User: The target is a bacterial DUF937 domain-containing protein: MGILDELTKGLGAGAPGAAPAAGGQGSLIQAVMGLLSGGGLQQLVASFQQKGLGDVIGSWVSTGPNQPISPGQLGEALGADRLRGLAQQTGLDAGALTSQLSSLLPGLVDRLTPDGKLPDAGSLQEKLGSALKGLF

The starting nanobody, numbered sequentially, is: QVQLQESGGGLVQAGGSLRLSCVASGRVSLSFRFVWFRQAPGKERKFVAAILLQMIMYAESVKGRFTISRDNAKNTVHLQMNSLKPEDTAVYYCHSRNINTGEDYWGKGTQVTVSS

Predicted starting complex, target first:
Amino acid sequence: MGILDELTKGLGAGAPGAAPAAGGQGSLIQAVMGLLSGGGLQQLVASFQQKGLGDVIGSWVSTGPNQPISPGQLGEALGADRLRGLAQQTGLDAGALTSQLSSLLPGLVDRLTPDGKLPDAGSLQEKLGSALKGLF
Amino acid sequence: QVQLQESGGGLVQAGGSLRLSCVASGRVSLSFRFVWFRQAPGKERKFVAAILLQMIMYAESVKGRFTISRDNAKNTVHLQMNSLKPEDTAVYYCHSRNINTGEDYWGKGTQVTVSS
């Protein structure tokens, strides 16, 4: 819990229900947590495969170079309902959300899958904190 | 290719403020993480603050006094330094890395001197 708690505290103890934390640094971390935790990473992989982006997500999981993703491609892979839910939970504009996630996810997923395997859903939160810290 | 240029250093009395800028030129994107490091004479280079997208980290010694920010339209990262102390005296370096490709770059540094 330490690294995620540190990042969350440093980005703002903006209190629950503080939707105006629109510049909120914790909002992106909350979106990443909502997207990837609780089996979300496995769902993301499945969604990419269903939308014809299997080569893209596969490149992030494998040990080779990461293929980029556009904000539009990410939005289609997530689907409107999931994107809207993340935007509502975080207070981020949907366009800003897809732009920031598309820039962040290739490196983040690569660090979550250093051996080319998806981590267990139960340990993902701790690994996610370490992976985010490692991007810095 | 990316080039980083720091500016805004100088001499200031303890308790004063300075604002550093790091201007990135070239093919810069949102995937670039920016870090301020500082190096006092005869000491190792030390982490000060970092920004990646909306995520920010500070060294404990500067929390509450320093603020990092990023202007993506100008490809510029700022470090606002308030309540400066003599121990903040150092050369401050801007560093950047593309988190997706691993390419990284250093600026040449800007001197900050805080007199007591």

Advisor: All structures and outcomes here are computed predictions, untested by experiment.

User: Does Y58→F make the binder–target association less stable?

Advisor: No, predicted stability is about the same. Y58 in CDR2 has no steady target contact, while phenylalanine, lacking the hydroxyl, rests against target L11. That brings no clear benefit, so the starting design remains the running best.

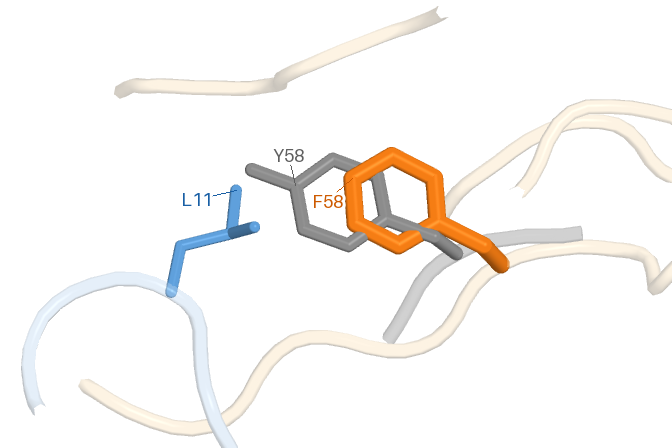
Y58→F beside target L11, with the old side chain gray, the new one orange and target residues blue. The close-ups each come from a single predicted structure, whose polar contacts are dashed; the discussion ignores those that don't recur across predictions.

User: Is the I51→R variant going to bind worse?

Advisor: Yes, it is predicted to bind worse. I51 in CDR2 only grazes target F136, yet with arginine the binder has no reliable placement. So slight a contact does not explain the loss.

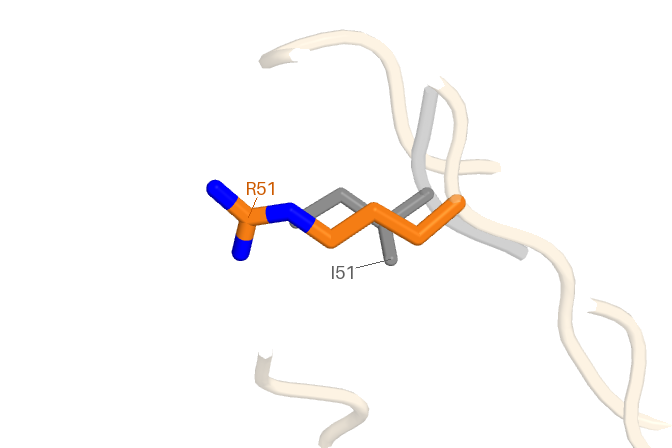
I51→R, with no target residue close enough to draw.

User: I need a binder at least as good as the running best. Does L30→F clear that bar?

Advisor: No, it is predicted to fall far short. L30 in CDR1 lightly brushes target S99 and S103, and phenylalanine leaves the binding arrangement uncertain. The ring may be too bulky here.

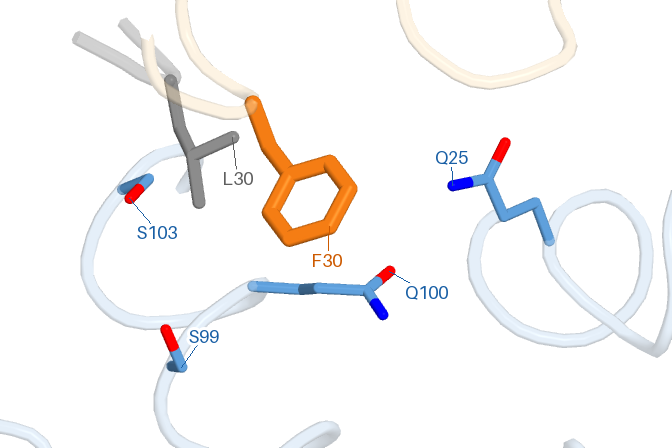
L30→F near target Q25, S99, Q100 and S103.

User: Do S31→R and I56→L together reduce the binder's hold?

Advisor: Yes, the modelled hold is greatly reduced. S31 in CDR1 hydrogen-bonds to the backbone of target S103, and I56 in CDR2 lies against target Q25. The variant has no dependable fit. Arginine may be too long to replace serine, but either substitution could be responsible.

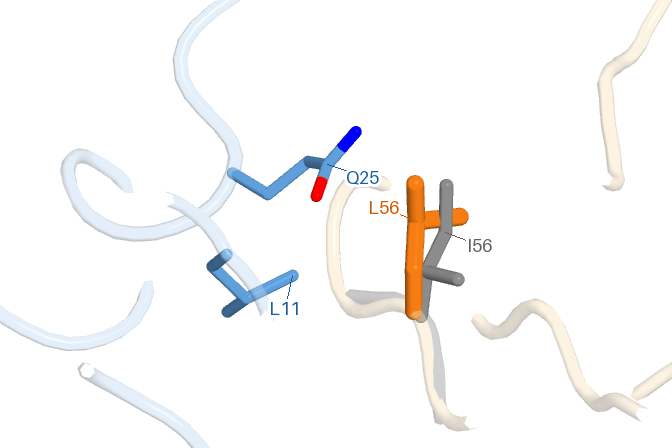
I56→L overlaid on the earlier pose, with target L11 and Q25.

User: Does the R33→Q variant bind more tightly or more loosely than the running best?

Advisor: Far more loosely, the predictions say. R33 in CDR1 leans on target F136 and hydrogen-bonds to its backbone. Glutamine yields no convincing complex, perhaps because it cannot reproduce those contacts.

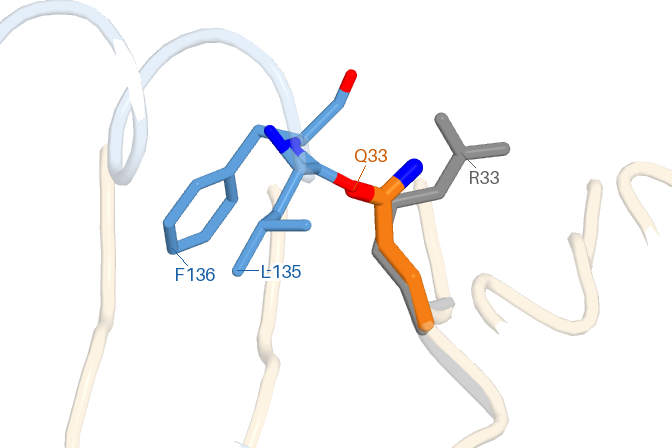
R33→Q overlaid on the earlier pose, with target L135 and F136.

User: How does I99→L compare with the running best in affinity?

Advisor: Its predicted affinity falls far short. I99 in CDR3 nestles against target L104 and L135, while the leucine variant has no settled placement. Both side chains are hydrophobic and equal in size, so isoleucine's branching probably matters.

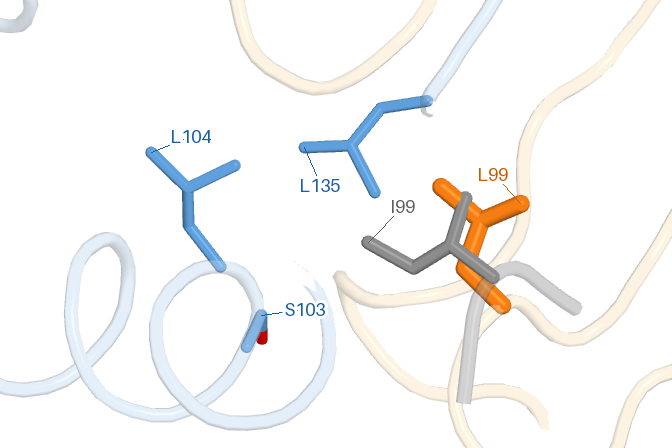
I99→L beside target S103, L104 and L135.

User: Does I51→V destabilize the association?

Advisor: No, computed stability is about the same. The smaller valine skims target F136 just as isoleucine does. Binder Q54 gains a hydrogen bond to the backbone of target G23, without evident benefit, and the substitution is not kept.

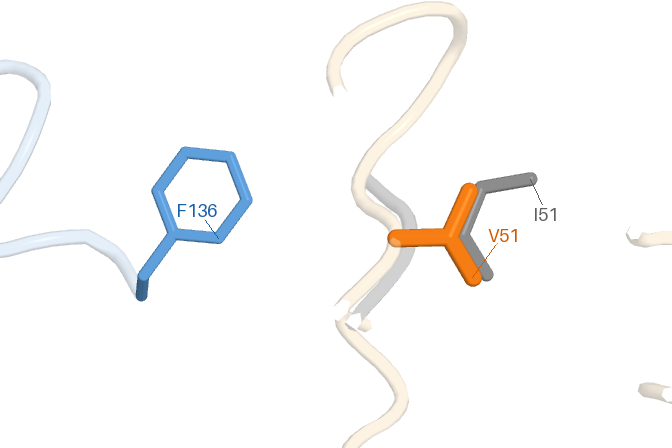
I51→V near target F136.

User: Will a variant with R33→K and I51→S bind worse?

Advisor: Yes, it is expected to bind far worse. Both original residues meet target F136, I51 only faintly, and the variant cannot be placed reliably. Lysine keeps the charge but lacks arginine's flat hydrogen-bonding group, while serine removes hydrophobic bulk. Their effects cannot be separated.

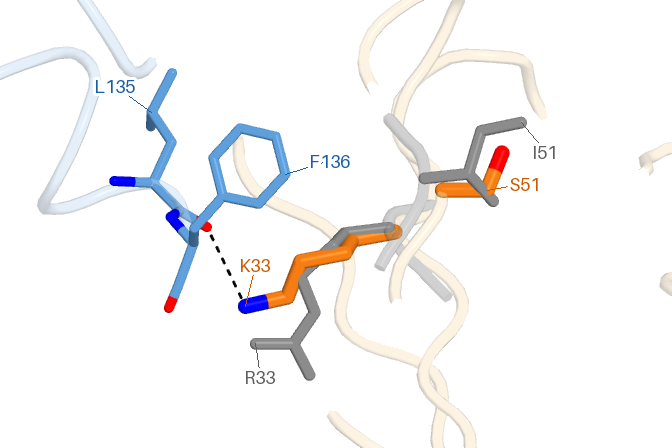
R33→K and I51→S with target L135 and F136.

User: Is Q54→F at least as good as the running best?

Advisor: No, predicted binding is much poorer. Q54 in CDR2 sits against target Q100, and phenylalanine leaves the complex ill-defined. A rigid, nonpolar ring may fit badly beside that polar neighbor.

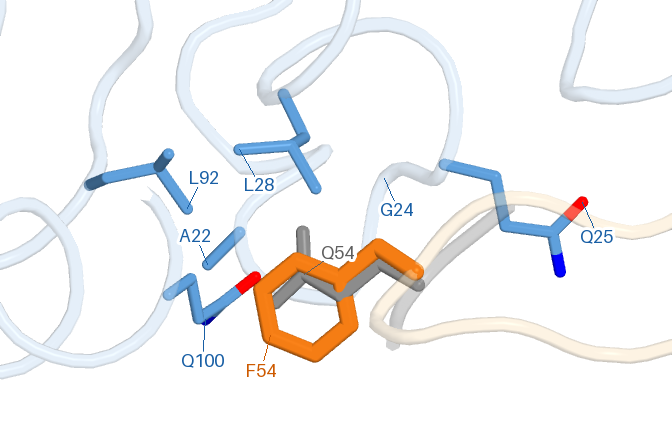
Q54→F overlaid on the earlier pose, with target residues including Q25, L28, L92 and Q100.

User: Does pairing S31→W with I56→F loosen the hold?

Advisor: Yes, the predicted hold weakens sharply. Large aromatics replace the serine bonded to target S103 and the isoleucine touching target Q25, and no trustworthy arrangement emerges. Crowding at either site is plausible.

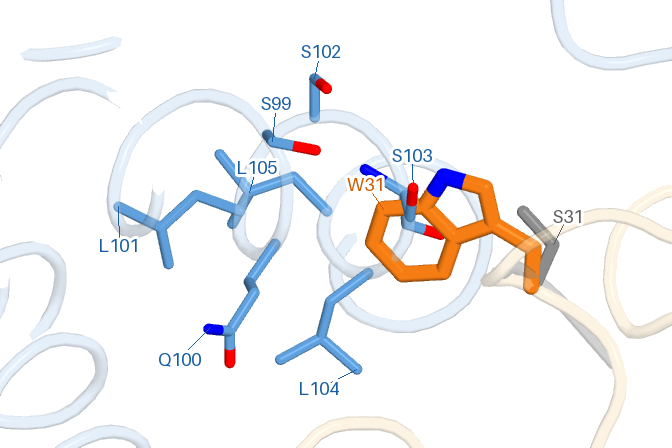
S31→W overlaid on the earlier pose, with target S99 through L105.

User: With L30→I and I99→N, is binding tighter or looser?

Advisor: Much looser, by prediction. L30 hardly meets target S99 and S103, whereas I99 covers target L104 and L135. The variant's contacts are uncertain. Polar asparagine seems ill-suited to those leucines, though L30→I may contribute.

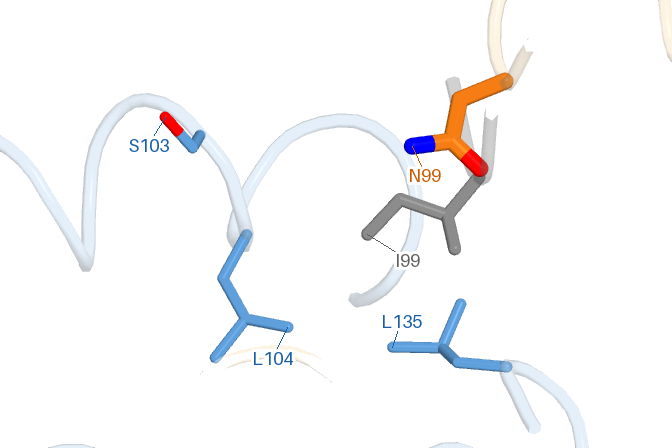
I99→N overlaid on the earlier pose, with target S103, L104 and L135.

User: How does affinity compare with both S31→Y and A50→F?

Advisor: Computed affinity is far below the running best. S31 bonds to the target backbone at S103, and A50 in CDR2 fits against target F136. The variant finds no clear fit, suggesting that at least one site lacks room for a ring.

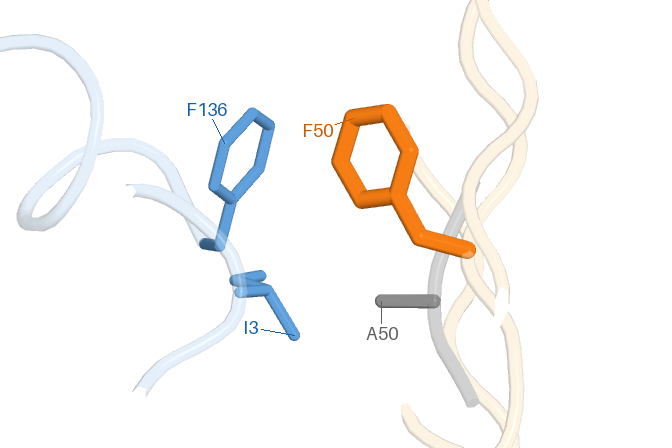
A50→F beside target I3 and F136.

User: Do I56→F and N100→W make the association less stable?

Advisor: Yes, far less stable in the predictions. I56 touches target Q25, while N100 in CDR3 hydrogen-bonds to the backbone of target S103 and G107 and rests on P106. The variant's placement is unresolved, possibly through added bulk or lost hydrogen bonds.

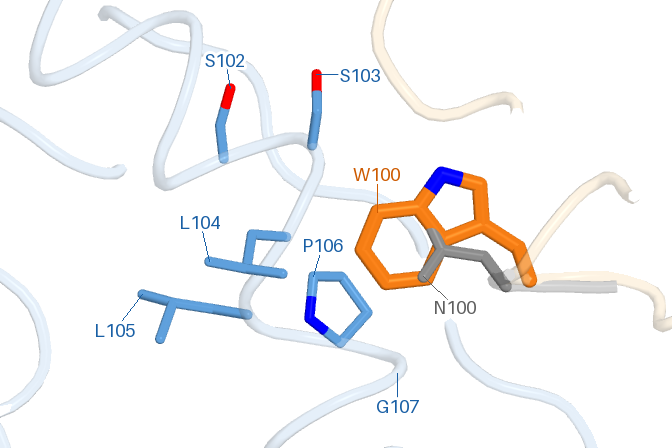
N100→W overlaid on the earlier pose, with target S102 through G107.

User: Is the variant combining R33→S and I51→V going to bind worse?

Advisor: No, it is predicted to bind better and becomes the running best. S33 still touches target F136, but hydrogen-bonds to the backbone of L135 instead. V51 still only grazes F136. Binder V35, F47 and L53 gain contacts with target F136, I3 and S103, respectively. Meanwhile, binder M55 loses target F136, and binder N100 loses its bond to S103 and its close contact with P106.

Since I51→V alone changes little, R33→S probably drives the gain, though it may need the valine. Serine might let the target settle closer while still bonding to its backbone, which glutamine may not manage.

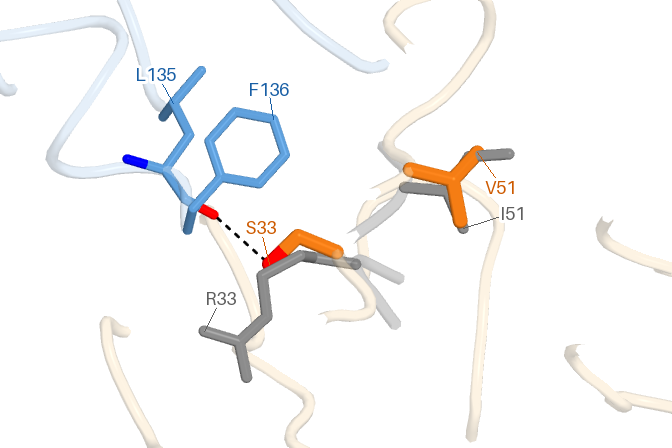
R33→S and I51→V with target L135 and F136.

User: Does S31→Q with N100→G at least match the new running best?

Advisor: No, its predicted binding falls far short. S31 still bonds to target S103, while N100 now only brushes target N66, P106 and G107. The variant has no reliable binding geometry. Glutamine could be too long, or glycine could make CDR3 too flexible.

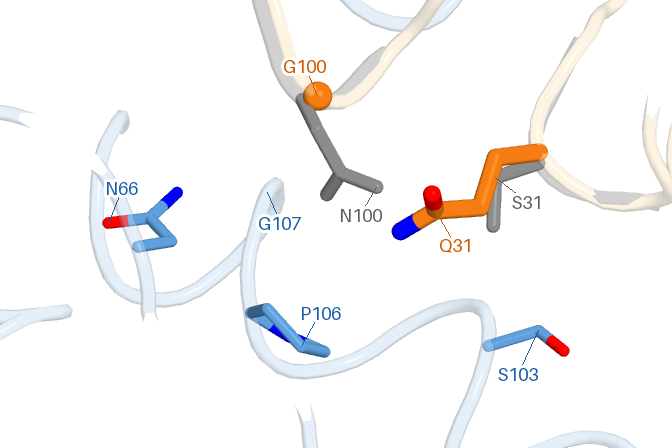
S31→Q and N100→G with target N66, S103, P106 and G107.

User: Does Q54→S reduce the hold on the target?

Advisor: No, the modelled hold becomes far firmer, making this the running best. Q54 lies against target Q100 and hydrogen-bonds to it through the binder's backbone. Serine keeps that bond and adds one from its hydroxyl. A small polar side chain apparently suits this spot better than glutamine or phenylalanine.

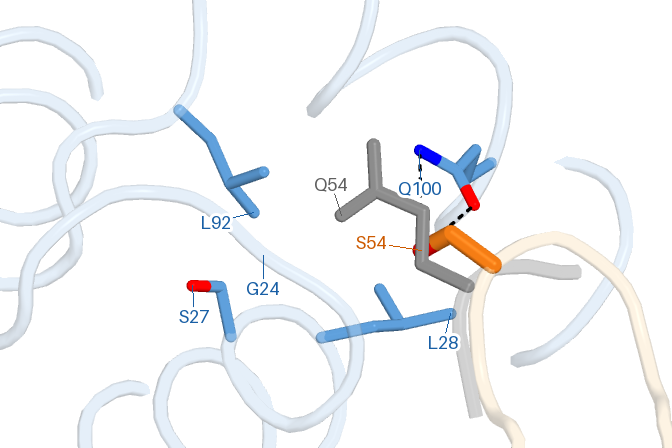
Q54→S with target G24, S27, L28, L92 and Q100.

User: Does S33→E bind more tightly or more loosely?

Advisor: Far more loosely, according to the predictions. S33 bonds to the backbone of target L135 and touches F136, whereas glutamate gives no credible complex. It is longer, negatively charged and unable to donate that kind of hydrogen bond, any of which could matter.

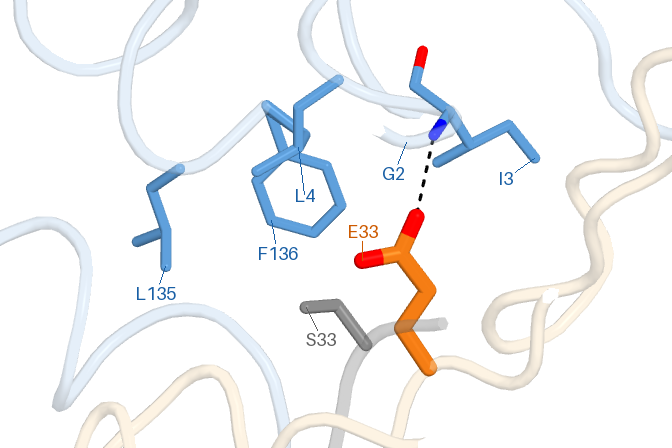
S33→E with target G2, I3, L4, L135 and F136.

User: How does L52→G with I99→Y compare in affinity?

Advisor: Expected affinity is far below the running best. L52 in CDR2 presses against target L135 and F136. I99 contacts target L104 and L135, and its backbone bonds to R111. The variant's placement is uncertain. Glycine may leave a cavity and tyrosine may crowd the patch, but neither effect is isolated.

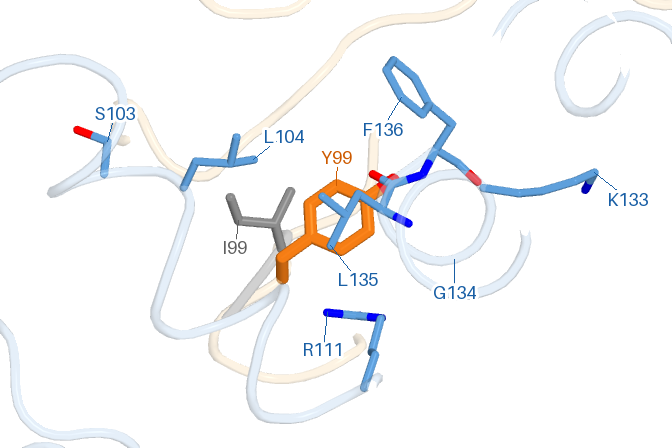
I99→Y overlaid on the earlier pose, with target residues including L104, R111, L135 and F136.

User: Which design is best overall?

Advisor: The one carrying R33→S, I51→V and Q54→S, predicted to bind far better than the start, with a confidently modelled interface: QVQLQESGGGLVQAGGSLRLSCVASGRVSLSFSFVWFRQAPGKERKFVAAVLLSMIMYAESVKGRFTISRDNAKNTVHLQMNSLKPEDTAVYYCHSRNINTGEDYWGKGTQVTVSS

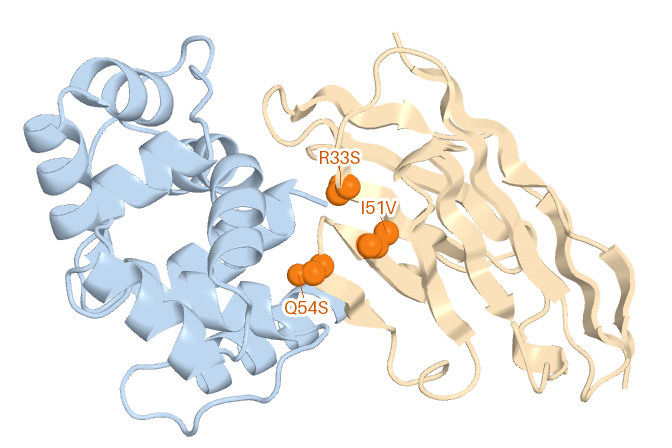
The final complex, with the target pale blue, the binder pale orange and the substituted side chains as orange spheres.

User: What does this target want from a binder?

Advisor: The predictions favor closely fitted hydrophobic side chains. Binder V35, A50, L52 and M57 surround target F136, while L53, M55 and I99 cover target L104. Binder L52 and I99 also meet target L135, and F47 meets target I3.

Around that core, they favor serines at binder positions 31, 33 and 54, hydrogen-bonding to target S103, L135 and Q100, respectively. Binder R97 adds bonds to the backbone of target G134 and F136, and binder K63 forms a salt bridge with target E6, though no variant probes either.

Valine at 51 and phenylalanine at 58 are tolerated. The predictions disfavor phenylalanine at 30 or 54, glutamine or glutamate at 33, arginine at 51 and even leucine at 99. Enlarging S31 or A50, or replacing L52, I56 or N100, also looks risky, though that evidence comes only from paired substitutions.